# Nanobody mutations at a helical site on an Uup C-terminal domain-containing protein

A binder at this site had to cover hydrophobic side chains while accommodating the acidic and basic groups interspersed with them. The surface was a helical one on the ABC transporter Uup C-terminal domain-containing protein, and the binder was a nanobody (VHH). All structures and outcomes here were predicted by modelling, and none was tested experimentally.

Target sequence: MHQNIDNEIRNTEQELMHLGSCTTKGLTDEEIAQQDERFFLAIEKLKWLKGRRDVRMNKTFNHEIVNNL

Starting nanobody: QVQLQESGGGLVQAGGSLRLSCTTSGLTSSIQVLSWFRQAPGEEREFVGAIRINGRYADYADSVKGRFTISRDNAKNTFYLQMNSLKTEDTAVYYCAAMDIELLIRGEEDDYWGQGTQVTVSS

Computed backbone of the complex, before any changes:
Amino acid sequence: MHQNIDNEIRNTEQELMHLGSCTTKGLTDEEIAQQDERFFLAIEKLKWLKGRRDVRMNKTFNHEIVNNL
Amino acid sequence: QVQLQESGGGLVQAGGSLRLSCTTSGLTSSIQVLSWFRQAPGEEREFVGAIRINGRYADYADSVKGRFTISRDNAKNTFYLQMNSLKTEDTAVYYCAAMDIELLIRGEEDDYWGQGTQVTVSS
Repeated sequence: MHQNIDNEIRNTEQELMHLGSCTTKGLTDEEIAQQDERFFLAIEKLKWLKGRRDVRMNKTFNHEIVNNL
Repeated sequence: QVQLQESGGGLVQAGGSLRLSCTTSGLTSSIQVLSWFRQAPGEEREFVGAIRINGRYADYADSVKGRFTISRDNAKNTFYLQMNSLKTEDTAVYYCAAMDIELLIRGEEDDYWGQGTQVTVSS
């Protein structure tokens, strides 16, 4: 529940790599489009998760600077 | 060695149509997305739409959905942005970009950019 952002990032990276390696051979245009949609959603999720992680890290860094001054 | 070159920009009246081209060369297997962005003077670069290199589904910004269409030729080295029902708000420099998913995962600069083509929509 907590601390899952790193695990979610890793899982999303694995999904993106998997989808990026999938062949379209033998798939219908609709099946290809479904893979494409999942691929774009994975990219957006990954960017959102990394942005959330970076904001958390920036808050911690700024807090430490203020407290030590 | 990755090269992207836009063409087809110009002056068009509101309500008109224009088709932009993005010619690609040197794409690697990890480059898997072709995107269109635009930038008006004094504004940040804005996502317009994207398609997977060998895909069927294109994703679009809400502001252009239903008016713009991304497609490609059968040789798969040229991608198009068909822009219909153009508005003055569509005036911008349009860029195509290619995304390397390995660089995205590593957290590195993951896009290759063209030089841009100007689209001006007059009222």

Numbering runs sequentially along each chain rather than following an antibody scheme. Each candidate was made from, and compared with, the current lead, initially the starting nanobody. All mutations were in the binder.

## 1. Q32N, G55N

In CDR1, Q32 lay against target G20 and hydrogen-bonded to its backbone, while G55 in CDR2 grazed target I32 and D36. The candidate came out far behind in the prediction, with no reliable binding pose. Shortening Q32 or crowding position 55 could have been responsible.

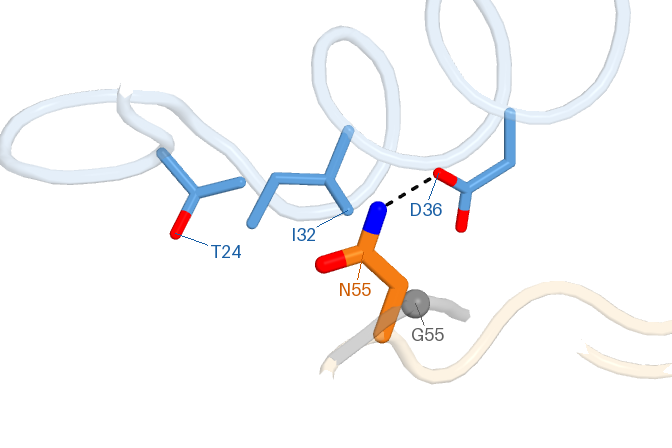
G55N near target T24, I32 and D36, with old side chains gray, new ones orange and target residues blue. Here and below, any dashes link polar atoms that lie close in one sampled model; a bond that most other predictions lack is treated as absent in the text.

## 2. R52H, R56G, Y57L

All three sites lay in CDR2. R52 formed a salt bridge with target D36, hydrogen-bonded to the L19 backbone and rested against F39 and F40. R56 paired with target D29 and touched I32 and A33, while Y57 covered target A33, D36, E37 and F40.

The prediction put this candidate far behind. It could not be placed with confidence, plausibly because both arginines and an aromatic ring were removed together.

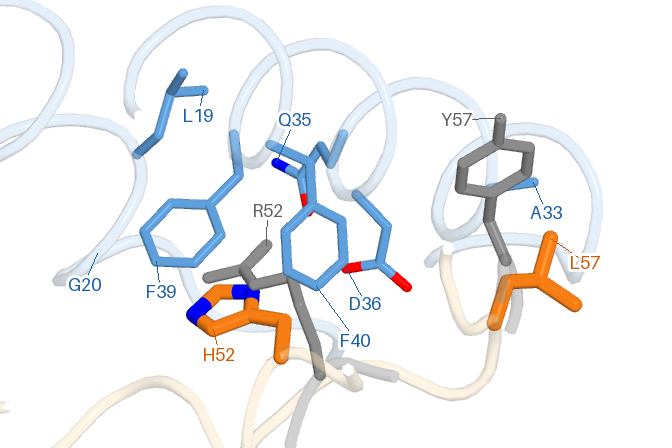
R52H and Y57L beside target L19, D36, F39 and F40.

## 3. R52Y, N54G, I101M

Besides replacing R52, this candidate changed N54, which brushed target T24 and I32, and CDR3's I101, which touched target F39. It too came out far behind, without a dependable pose. Tyrosine could not reproduce arginine's salt bridge, although the other mutations may have contributed.

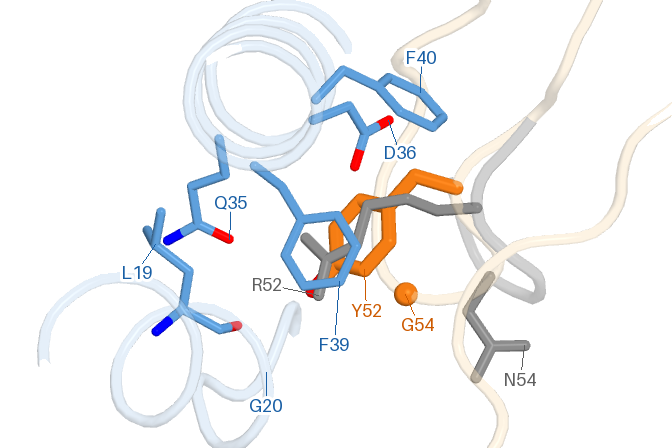
R52Y and N54G, overlaid on the lead's pose, near target L19, D36 and F39.

## 4. R52K, I105L, E109D

R52 was the partner of target D36. In CDR3, I105 lay against target E13, L16 and M17, with a backbone hydrogen bond to K50, while E109 made no persistent contact.

This combination came out behind. K52 still touched target D36, F39 and F40 but formed neither the salt bridge nor the L19 hydrogen bond. L105 lost target L16, and binder Q32 lost its bond to target G20. Positive charge alone apparently could not replace arginine's branched hydrogen-bonding group.

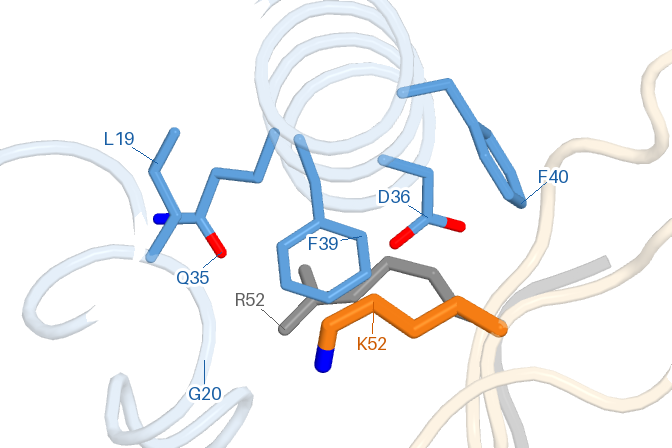
R52K among target L19, D36, F39 and F40.

## 5. R52S

Here R52, which spanned target L19, D36, F39 and F40, was changed alone. Serine left the candidate far behind in the prediction, with no credible pose. This isolated the importance of position 52, where serine was presumably too short to supply either the polar bonds or the nonpolar contact.

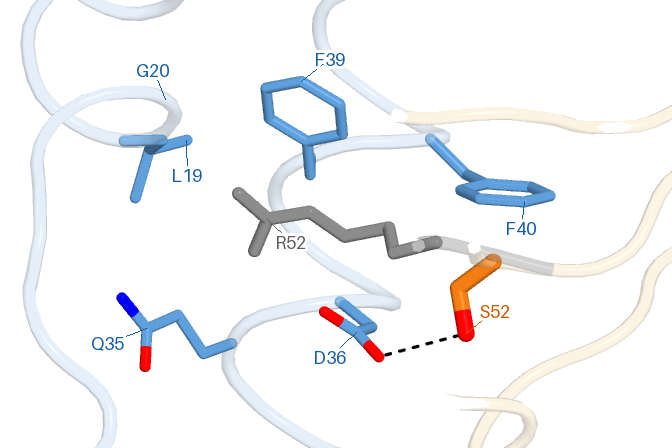
R52S facing target L19, D36, F39 and F40.

## 6. I105L

I105, the contact for target E13, L16 and M17, became its isomer. The candidate came out level with the current lead. Leucine touched the same residues, and losing the backbone bond to target K50 carried no evident cost. This made R52K the likelier cause of candidate 4's deficit.

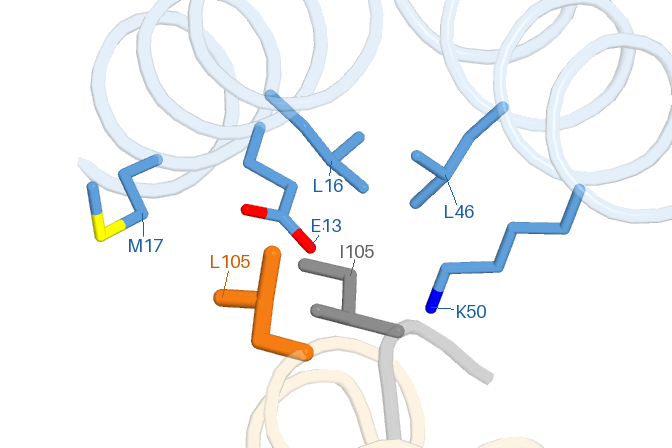
I105L beside target E13, L16, M17 and K50.

## 7. R52E, G107Y

The charge facing target D36 was reversed, and CDR3's G107, which only skimmed target K50, gained a ring. In the prediction, the pair fell far behind and no trustworthy pose emerged. Repulsion from target D36 was a likely factor, leaving the tyrosine's effect unknown.

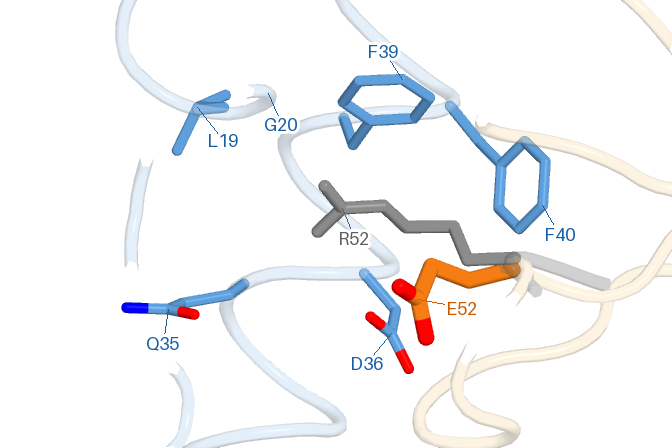
R52E, overlaid on the lead's pose, near target D36, F39 and F40.

## 8. G107D

G107, at the edge of target K50, became aspartate. This candidate came out ahead and became the current lead. D107 lay against target K50 and formed salt bridges with both K50 and R53. The gain probably came from supplying a counter-charge to this basic patch.

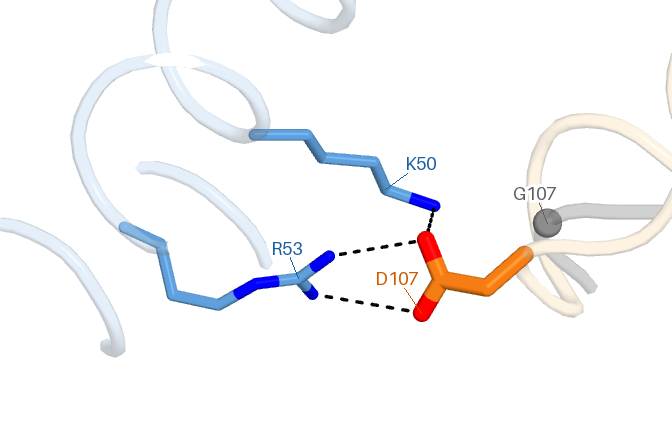
G107D with target K50 and R53.

## 9. I105N

A polar amide replaced the isoleucine covering target E13, L16 and M17. The result was far behind the current lead, and the model found no convincing pose. Since leucine had been tolerated, the position appeared to need hydrophobic character more than one exact shape.

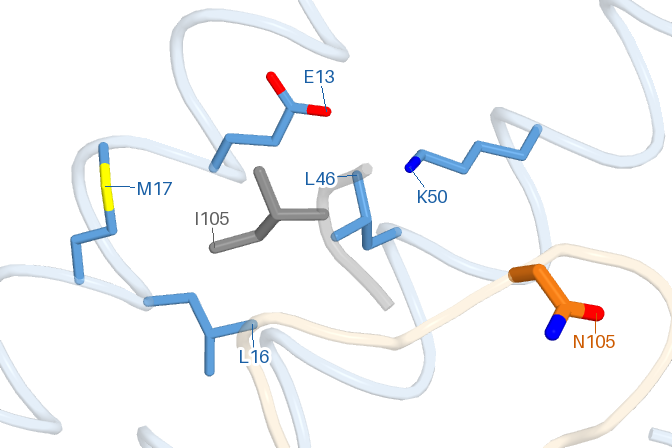
I105N, overlaid on the lead's pose, near target E13, L16 and M17.

## 10. V33T, D59K

V33 in CDR1 touched target F39 and F40, and D59 in CDR2 touched F40. The prediction placed the candidate about even, so neither mutation was kept. Both new residues preserved those contacts, and K59 added a salt bridge to target E44. Lost contacts elsewhere, including binder L104 with target I43, may have offset it.

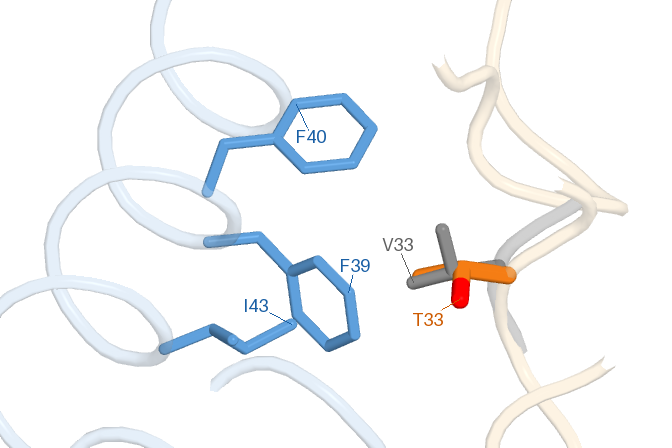
V33T beside target F39, F40 and I43.

## 11. R52L, Y57G

These mutations removed the arginine paired with target D36 and the ring covering target A33, E37 and F40. The candidate came out behind. L52 still touched target D36, F39 and F40 but made no polar bonds, while G57 kept only the backbone bond to D36. Binder Q32 also lost target G20. Nonpolar bulk at position 52 seemed enough to preserve a pose, though the deficit could not be assigned to one mutation.

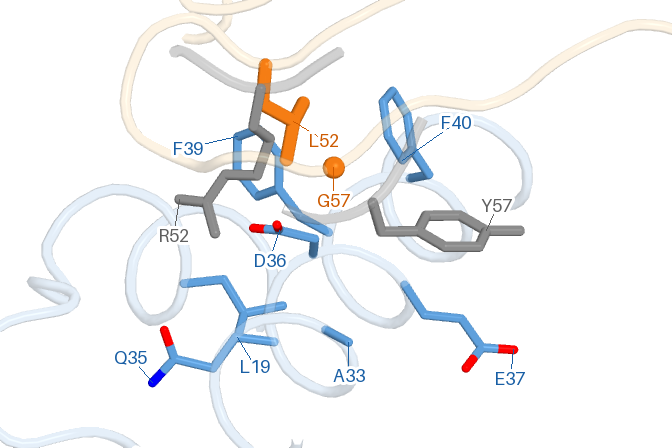
R52L and Y57G near target D36, E37, F39 and F40.

## 12. L103K, I105V, D111E

Of these CDR3 residues, only I105 had lasting contacts, with target E13, L16, M17 and K50. Together the mutations came out ahead in the prediction, and all were carried forward.

E111 formed a salt bridge with target K47, whereas K103 made no stable contact. V105 gave up target L16, but binder I101 gained L16 and M17, and binder E102 also met target M17. Glutamate's longer reach was a plausible benefit, though it was not tested alone.

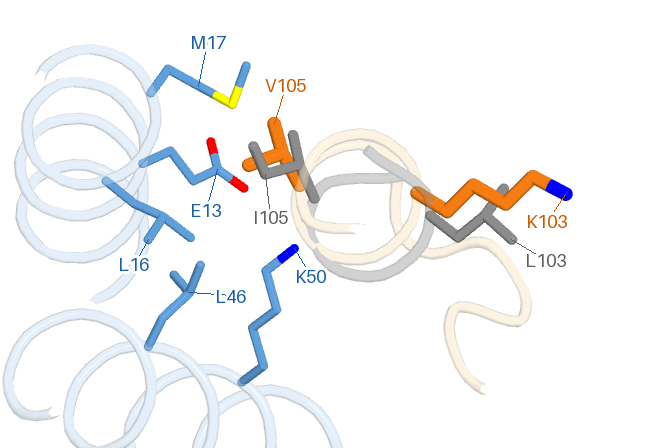
I105V and L103K, with target E13, L16, M17 and K50.

## 13. Y57F

In the current lead, Y57 touched target A33 and made a backbone bond to D36. Removing its hydroxyl left the candidate essentially tied, and the mutation was not retained. F57 kept those interactions and also touched target D36, E37 and F40. The hydroxyl seemed dispensable, and the wider contact brought no evident benefit.

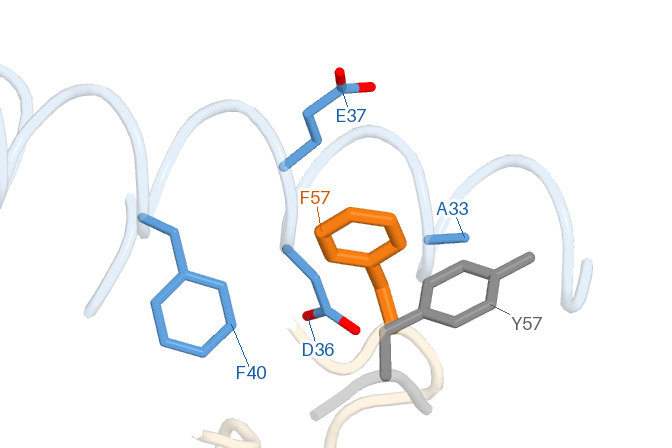
Y57F against target A33, D36, E37 and F40.

## 14. N54M, G55V

N54 and G55 had only glancing contacts, with target T24 and D36 respectively. This candidate came out neither ahead nor behind and was set aside. M54 found no regular partner, while V55 settled against target D36. Binder R56 lost target I32 and its backbone bond to D36, possibly cancelling any gain.

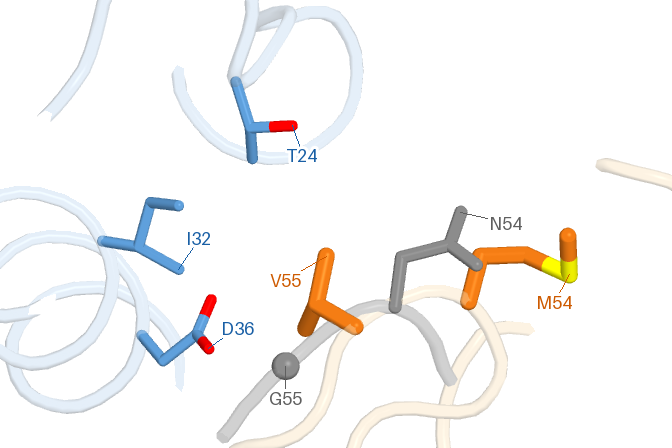
G55V and N54M near target T24, I32 and D36.

## 15. V105P

V105 touched target E13 and M17 and made a backbone bond to K50. With proline, the candidate came out far behind and had no reliable pose. Although nonpolar, proline restricts the backbone and lacks an amide hydrogen, so it may have distorted CDR3.

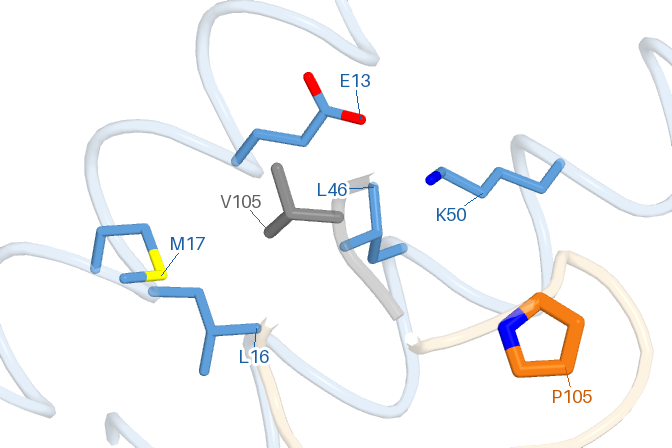
V105P, overlaid on the lead's pose, near target E13, M17 and K50.

## 16. Y57E, I101F

Y57 contacted target A33 and the D36 region through side-chain packing and a backbone bond, and I101 lay against target L16, M17 and F39. The prediction put this pair ahead, making it the current lead.

F101 kept the isoleucine's contacts and extended to target G20. E57 retained the backbone bond and touched target D36 and F40. The larger ring at 101 may have filled the hydrophobic patch better, but the two effects were not separated, and the contacts did not explain why glutamate would suit such acidic surroundings.

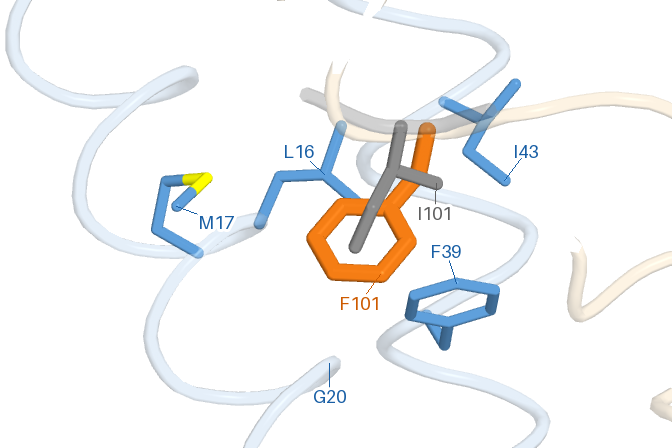
I101F among target L16, M17, G20, F39 and I43.

## 17. G55Y, R56E, E111F

G55 grazed target I32 and D36. R56 paired with target D29, touched I32 and A33, and made a backbone bond to D36, while E111 paired with target K47. The candidate came out far behind.

Y55 gained target T24, I32, D36 and a hydrogen bond to Q35. However, binder E56 and E57 lost their hold on the target, and F111 merely brushed target K47. Lost salt bridges and an acid facing target D29 probably outweighed the new contacts.

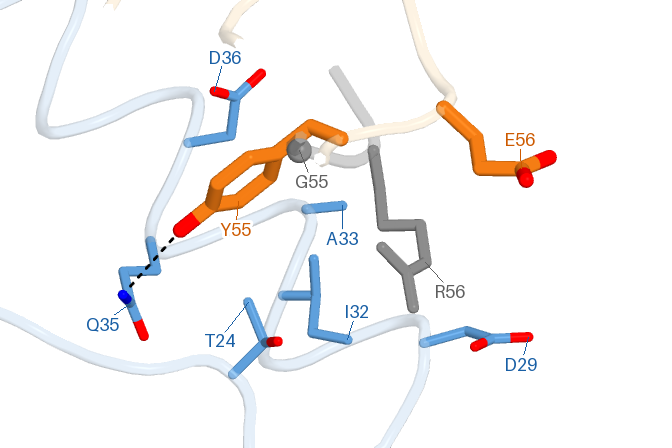
G55Y and R56E near target D29, I32, Q35 and D36.

## 18. A50D, L104I, D110P

Binder A50 lightly touched target F40. L104 covered target I43, L46 and K47 and made a backbone bond to K50, while D110 paired with target K47. These mutations came out far behind in the prediction.

The pose shifted, with I104 retaining only target I43, P110 making no lasting contact and D50 pressing against target F40. Altered branching, a lost salt bridge and a charge beside an aromatic ring could each have contributed.

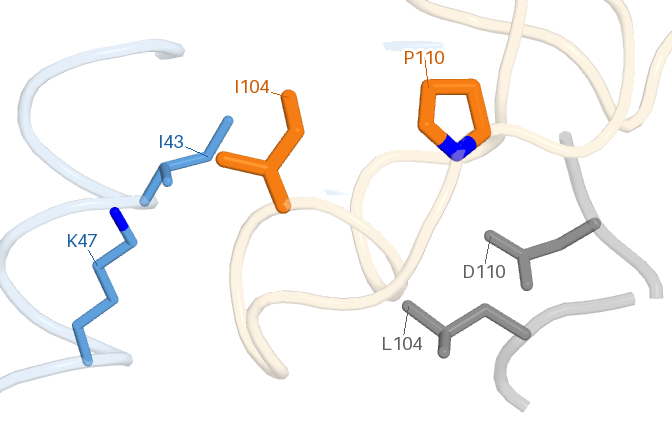
L104I and D110P near target I43 and K47, with the old binder overlaid on the new pose.

## What the predictions favored

Candidate 16 was the best design, far ahead of the start and with a confidently predicted interface. It carried Y57E, I101F, L103K, I105V, G107D and D111E.

Final nanobody: QVQLQESGGGLVQAGGSLRLSCTTSGLTSSIQVLSWFRQAPGEEREFVGAIRINGREADYADSVKGRFTISRDNAKNTFYLQMNSLKTEDTAVYYCAAMDFEKLVRDEEDEYWGQGTQVTVSS

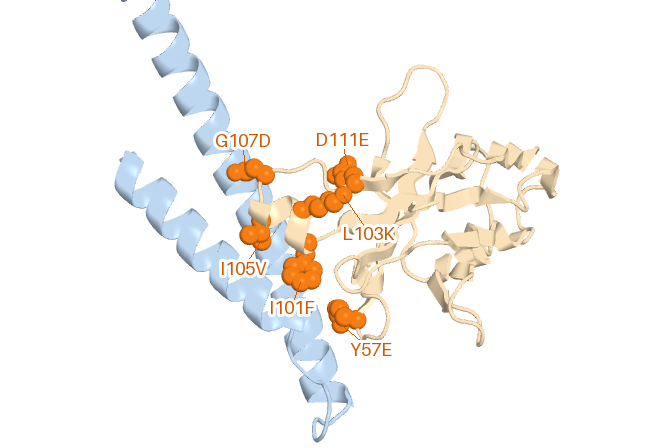
The whole final complex, with the target pale blue, the binder pale orange and side chains that differ from the start shown as orange spheres.

The predictions favored a hydrophobic center flanked by complementary charges. Binder V33, M99, F101 and L104 covered the target's nonpolar surface, including L16, M17, F39, F40, I43 and L46, while binder Q32 bonded to the target G20 backbone. Position 105 accepted isoleucine, leucine or valine.

On one flank, the models favored binder R52 and R56 facing target D36 and D29, with the strongest evidence for R52. On the other, they favored binder D107 facing target K50 and R53, with acids at 110 and 111 paired with target K47. Of the retained mutations, only G107D was shown to help on its own, and position 57 did not require a ring.

The predictions argued against replacing R52, placing asparagine or proline at 105, and giving up established salt bridges in exchange for added bulk at the edge of the site.